A nanobody against a Nocardia TrmB family regulator

The surface we are looking at belongs to a TrmB family transcriptional regulator from Nocardia, possibly a single domain of it. It spans helices and short strands, the loops between them, and the chain's C-terminal tail. Every structure here is computed, and every statement about binding rests on calculation rather than experiment.

Here is the target: MAFAEPEAKVLGALSTLDPSQALTARQLCRAIRLPENSIHRVLLRFSRTGLAMSTLQGPARWRCTDCGRLAITRPVYSDYVRTRP

And here is our starting nanobody: DVQLVESGGGLVQPGGSLRLSCAASGRSVSSHDMGWFRQAPGKAREFVVAINSDGIPVDAVSLEGRFTISRDNAKNTVYLQINSLRPEDTAVYYCASSEVSIRIPRMRPSDVDYWGQGTLVTVSS

Co-folded model of the target and the binder:
Amino acid sequence: MAFAEPEAKVLGALSTLDPSQALTARQLCRAIRLPENSIHRVLLRFSRTGLAMSTLQGPARWRCTDCGRLAITRPVYSDYVRTRP
Amino acid sequence: DVQLVESGGGLVQPGGSLRLSCAASGRSVSSHDMGWFRQAPGKAREFVVAINSDGIPVDAVSLEGRFTISRDNAKNTVYLQINSLRPEDTAVYYCASSEVSIRIPRMRPSDVDYWGQGTLVTVSS
Repeated sequence: MAFAEPEAKVLGALSTLDPSQALTARQLCRAIRLPENSIHRVLLRFSRTGLAMSTLQGPARWRCTDCGRLAITRPVYSDYVRTRP
Repeated sequence: DVQLVESGGGLVQPGGSLRLSCAASGRSVSSHDMGWFRQAPGKAREFVVAINSDGIPVDAVSLEGRFTISRDNAKNTVYLQINSLRPEDTAVYYCASSEVSIRIPRMRPSDVDYWGQGTLVTVSS
């Protein structure tokens, strides 16, 4: 499975969180500097394919599933899962 | 010699709000991950919120968005706003700092290199 650049950026960012943590689309927008519309489209696709999930209460906050974490931790995506340059 | 000094704890009513402060010295709050943890009696210290140098916050999902971190760089201080207080929020709250700031702050206990002494929040039942 190959991720487009926006997909790798979003899933990579989510995968760096602890499982108990989550981010809103707005926080993701600030962190990875993609248009909020693009982030929403990617997140909905990941929800349908089981790579990410959101909270049901309050503003939707997103996190990576176990399947998503495995998919993005492959060596080809290492630049997207770095916490530092 | 980094010091983190928490203040603002005390006895509060359920449903109320409280703001904790963490005054930092020896380290700029604007260039490091800063965060809050808490420890209830007999439980492990748990993550509450963190903020990185870019001002991007992350919180624990289980806390349902009731906890908000903010900072004042001019005062070198971070804050924890606690809303809709519940008896289970009773704990000692600790300010925490990490040596680095990362793009998405997550702040595990192993990432923390300086802890404050803690401030007790008691929510009466």

Numbering runs sequentially along each chain, not by an antibody scheme. Replacements are always in the binder, and the residues they touch are the target's. Each mutant is made from, and compared with, the best design so far, which we call the template.

Mutant 1. We begin with I56W in CDR2 and R103S in CDR3. The starting binder has no reliable pose, so neither old residue has known partners. Bearing these replacements, the binder is predicted to bind less strongly. It still finds no settled position, so contacts cannot tell us why.

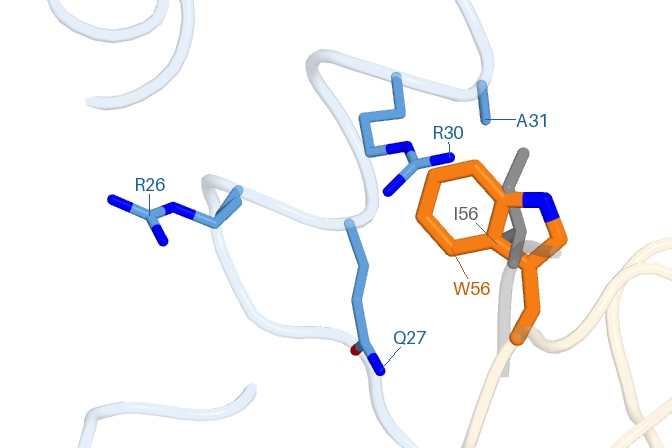
I56W near the target's Arg26, Gln27, Arg30 and Ala31, with the old side chain gray, the new one orange and target residues blue. Dashes in these pictures mark polar contacts in a single prediction; a bond that most other predictions lack is treated as absent in the text.

Mutant 2. Next come D59R in CDR2 and S101R in CDR3, again at positions without known partners. When we assess them, the binder is predicted to underperform the template. Both add positive charge, but with the pose still uncertain we cannot say whether that matters.

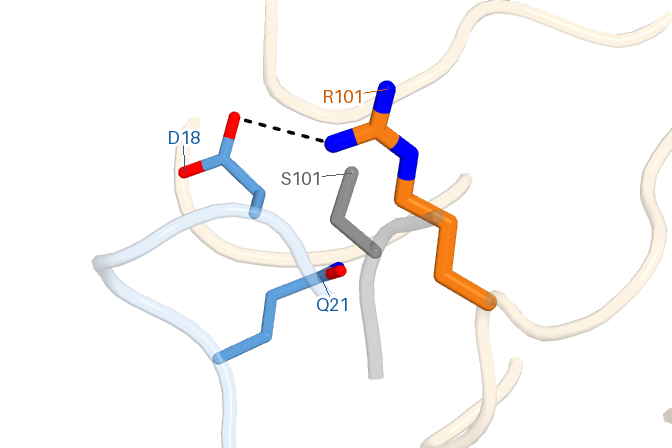
S101R near the target's Asp18 and Gln21, with the old binder laid onto the new pose.

Mutant 3. I104L moves a side-chain branch in CDR3, where Ile104 has no contacts we can trust. Swap it in and we get a far stronger predicted binder. A credible pose appears, with Leu104 against Ala13, Leu17 and Leu23. The two residues are the same size, so leucine's shape probably suits this hydrophobic patch better. This becomes the template.

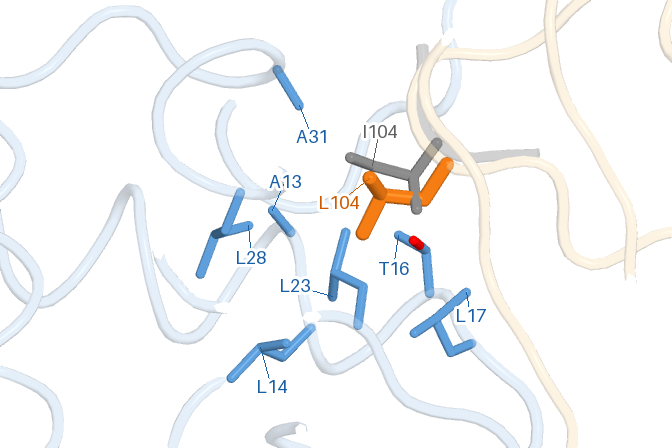
I104L among the target's Ala13, Leu17 and Leu23.

Mutant 4. V100I and I102E both sit in CDR3. Val100 has no stable partner, and Ile102 rests on Thr83. The predicted affinity exceeds the template's. Ile100 brushes Arg84 and Pro85, while Glu102 lies along Arg82, Thr83 and Arg84, with a salt bridge to Arg82 and a backbone hydrogen bond to Thr83. The binder's Arg103 and Arg106 give up some contacts. An acid plausibly suits this basic tail, though we cannot divide the credit. Both replacements carry forward.

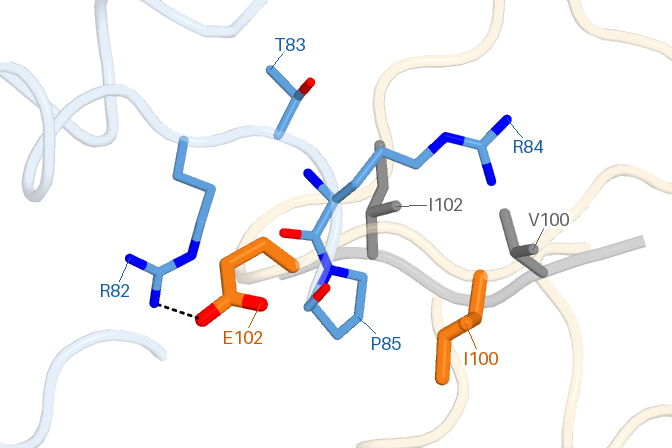
I102E and V100I beside the target's Arg82, Thr83, Arg84 and Pro85.

Mutant 5. R103M and R106H replace CDR3 arginines. Arg103 hydrogen-bonds to the backbone of Asp79 and Tyr80, close to the like-charged Arg82, and Arg106 bonds to the backbone of Thr16. What follows is a large predicted impairment. Met103 settles against Ala13 and Ile32; His106 touches Leu17 and bonds through its backbone to Gln21. The binder's Glu102 also loses its salt bridge. The new contacts apparently cannot make up for the lost polar ones.

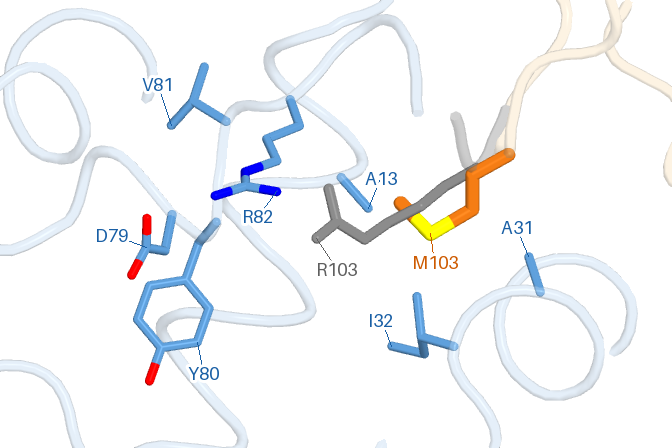
R103M near the target's Ala13, Ile32, Asp79, Tyr80 and Arg82.

Mutant 6. Now take G55E in CDR2 with L104F. The backbone of Gly55 bonds to Arg30, and Leu104 occupies the hydrophobic patch. With these in place, the binder is predicted to fall far short of the template. The pose becomes unreliable, and this pair alone cannot tell us which replacement is responsible.

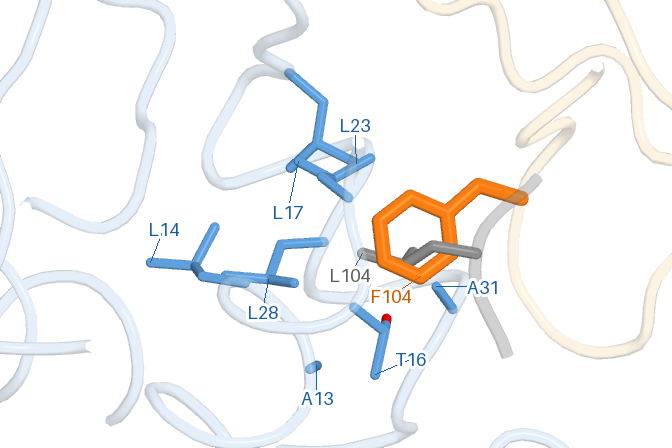
L104F among the target's Ala13, Leu17, Leu23 and Ala31.

Mutant 7. Here we have D54L in CDR2 and P105L in CDR3. Asp54 bonds through its backbone to Arg30, and Pro105 grazes Leu17. Bearing these leucines, the binder is predicted to bind much less strongly. No dependable pose remains. The modest old contacts hardly explain that, though either residue might help shape its loop.

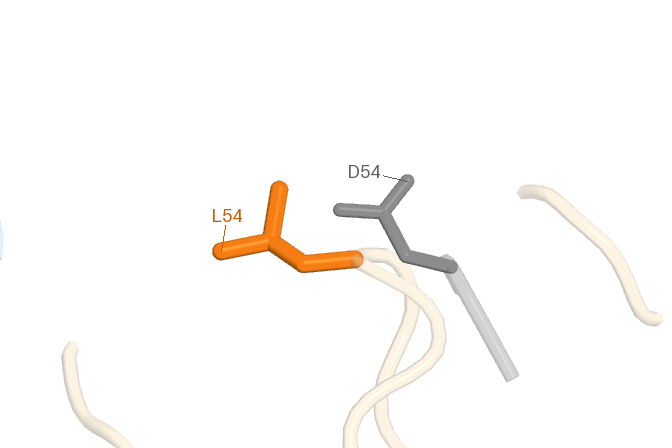
D54L, with no target residue close enough to be drawn.

Mutant 8. P57I replaces a CDR2 proline that leans on Gln27. Assessed alone, it is predicted to underperform the template. Ile57 keeps that contact and adds a backbone hydrogen bond to Gln27, but the binder's Glu102 loses its hold on Arg82 and its packing against Thr83. Perhaps proline's rigidity helps position the binder.

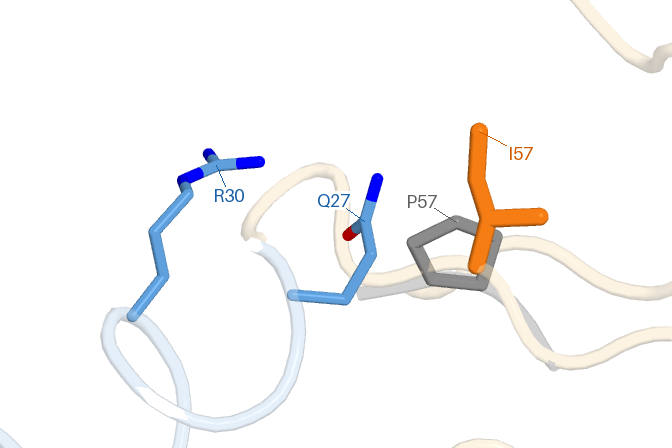
P57I beside the target's Gln27 and Arg30.

Mutant 9. We try L104F by itself, where Leu104 meets Ala13, Leu17 and Leu23. Swap it in and the binder ends up far weaker in the prediction. Phe104 keeps those partners and reaches Ala31, but the binder's Val58 leaves the target's Leu23, and its framework contacts shift. The ring seems too bulky to fit without displacing its neighbors.

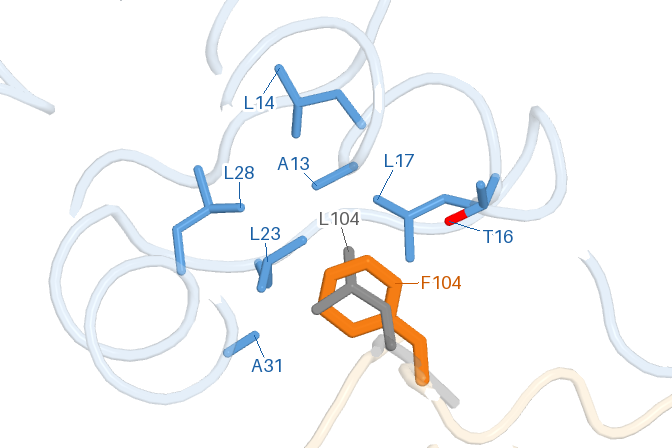
L104F with the target's Ala13, Leu17, Leu23 and Ala31.

Mutant 10. G55D comes with E99K in CDR3. Gly55 has its backbone bond to Arg30, and Glu99 only skims Arg84. The predicted affinity about equals the template's. Asp55 keeps the bond, and Lys99 skims Arg84 too. Either both replacements matter little or their effects cancel. We keep the existing template.

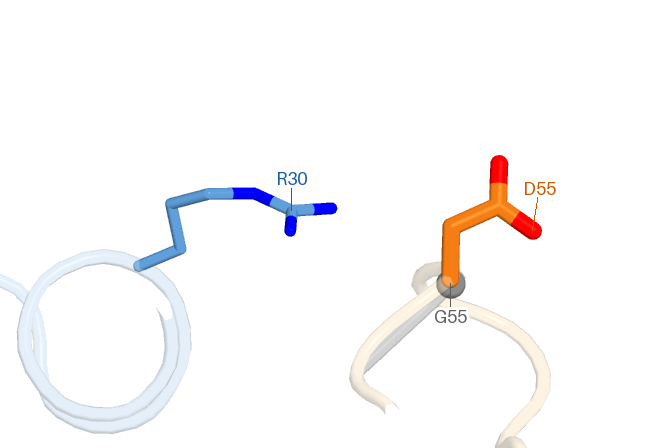
G55D beside the target's Arg30.

Mutant 11. D59A trims a CDR2 aspartate that packs against Arg61, forms a salt bridge with it, and pairs backbones with Ala22. What follows is a severe predicted impairment. Ala59 preserves the backbone bond but loses Arg61, and small gains in CDR3 do not compensate. Since this replacement stands alone, it argues that the charge pair matters.

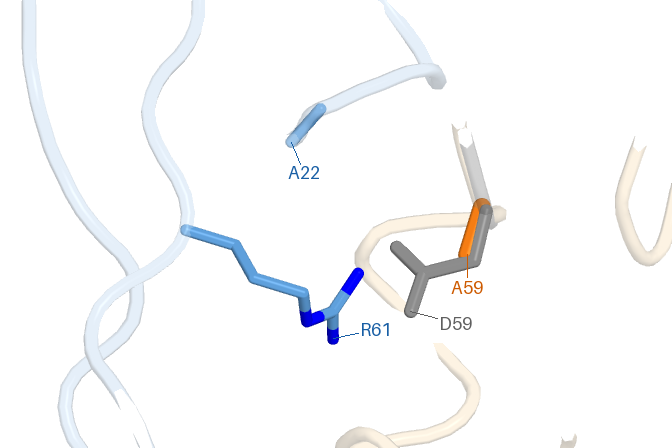
D59A beside the target's Ala22 and Arg61.

Mutant 12. I56M and V58Q are both in CDR2. Ile56 lies against Arg30 and Ala31, and Val58 against Leu17, Gln21 and Leu23. With both in place, the binder is predicted to trail the template badly, and its pose is no longer credible. A polar glutamine may sit poorly against leucines, but methionine could contribute too.

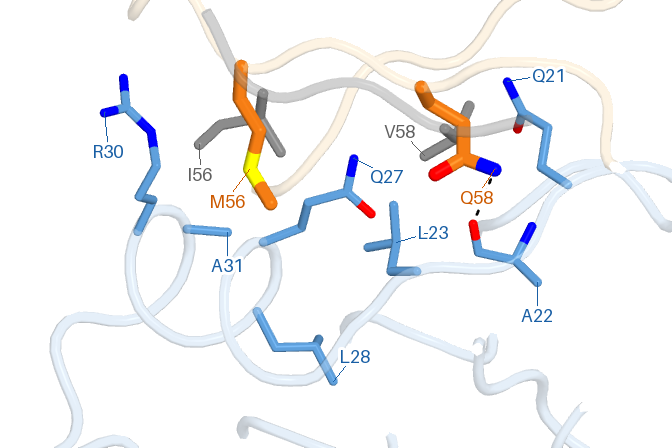
V58Q and I56M near the target's Gln21, Leu23, Arg30 and Ala31.

Mutant 13. S101Y and P105V alter lightly engaged CDR3 positions: Ser101 brushes Thr83 and Pro85, and Pro105 brushes Leu17. Bearing them, the binder is predicted to bind far less strongly. Tyr101 only grazes Arg84 and Pro85, and Val105 grazes Leu17 and Gln21. The binder's Arg103 and Leu104 now reach Ala31, while its Glu102 loses the backbone bond to Thr83, suggesting that the loop has shifted.

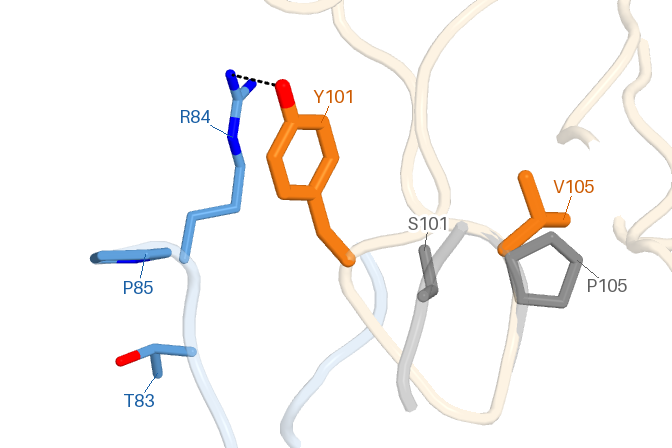
S101Y and P105V with the target's Thr83, Arg84 and Pro85.

Mutant 14. G55D returns, this time with E99D. Gly55 still bonds to Arg30, and Glu99 skims Arg84. This pair is predicted to outperform the template. Asp55 keeps the backbone bond, while Asp99 has no lasting contact. The binder's Ile100 now packs against Arg84, and its Arg103 regains Ala13 and a backbone bond with Thr83, although its Glu102 eases away from Arg82. Only position 99 differs from mutant 10, so aspartate is favored over lysine there, perhaps because the nearby tail is basic. What Asp55 adds remains unclear. Both carry forward.

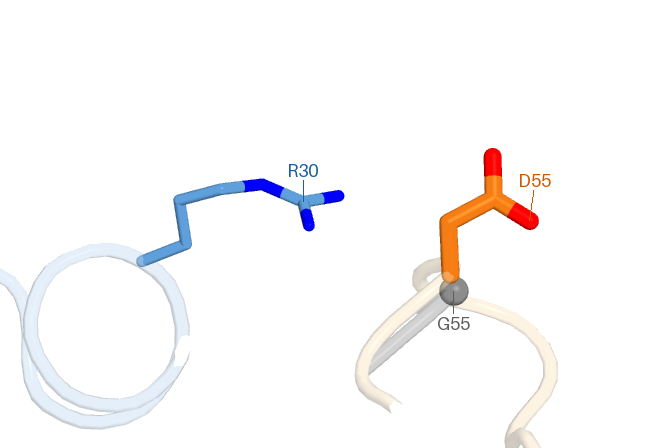
G55D next to the target's Arg30.

Mutant 15. P57L and V58W change neighbors in CDR2. Pro57 rests on Gln27, and Val58 on Leu17 and Leu23. Swap them in and we get a much weaker predicted binder, without a trustworthy pose. Tryptophan may overfill the space valine occupies, though the proline is gone as well.

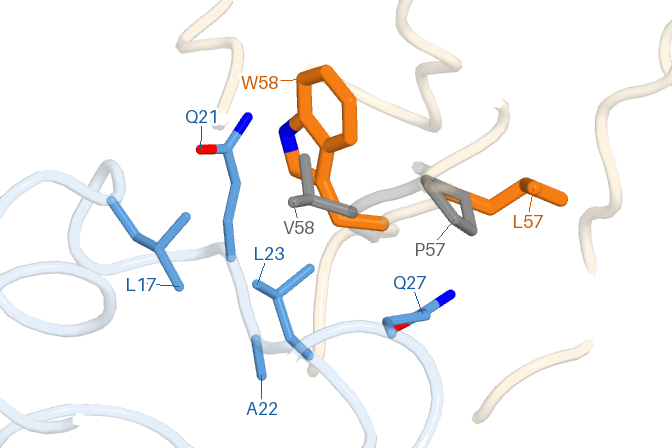
V58W and P57L near the target's Leu17, Leu23 and Gln27.

Mutant 16. P57L alone replaces the proline that touches Gln27. The predicted affinity trails the template's. Like isoleucine, Leu57 packs against Gln27 and adds a backbone bond. The binder's Glu102 forms its salt bridge with Arg82 again, but its Ile100 and Arg103 lose their recent gains. Again, proline's stiffness may matter. The drop is milder than in mutant 15, implicating Trp58 in that larger loss.

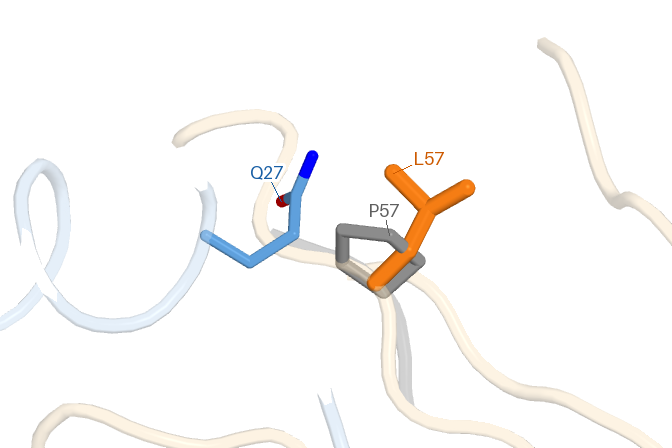
P57L beside the target's Gln27.

The best design overall is mutant 14, carrying G55D, E99D, V100I, I102E and I104L. It has a confident modelled interface and is predicted to bind far better than the start.

Its sequence is: DVQLVESGGGLVQPGGSLRLSCAASGRSVSSHDMGWFRQAPGKAREFVVAINSDDIPVDAVSLEGRFTISRDNAKNTVYLQINSLRPEDTAVYYCASSDISERLPRMRPSDVDYWGQGTLVTVSS

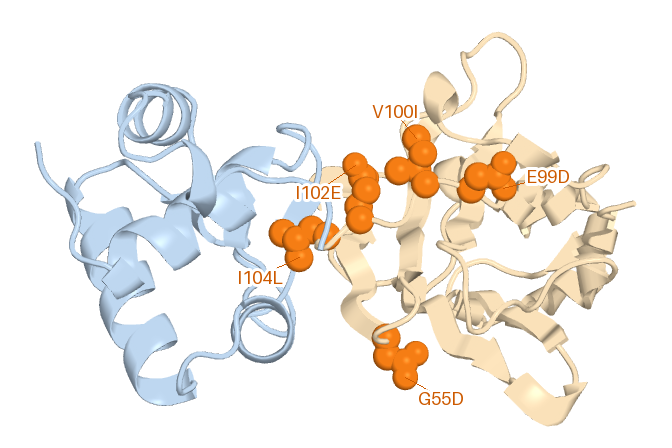
The final complex, with the target pale blue, the binder pale orange and side chains that differ from the start as orange spheres.

So what does this target want? The predictions favor compact hydrophobic side chains on its Ala13, Leu17 and Leu23 patch: leucine at binder position 104, with Val58 alongside. They favor the binder's Asp59 opposite the target's Arg61, and its Pro57 against Gln27. On evidence from paired replacements, they also favor keeping the binder's Ile56 against Arg30 and Ala31, and its Arg103 and Arg106 in CDR3. Near the basic tail they lean toward Asp99, Ile100 and Glu102 in the binder, although the Glu102 salt bridge is absent from the final model.

They disfavor aromatic bulk at binder positions 104 and probably 58, removing the acid at 59, and trading Pro57 for isoleucine or leucine. Here, an extra local contact often comes with weaker predicted binding when the rest of the interface shifts.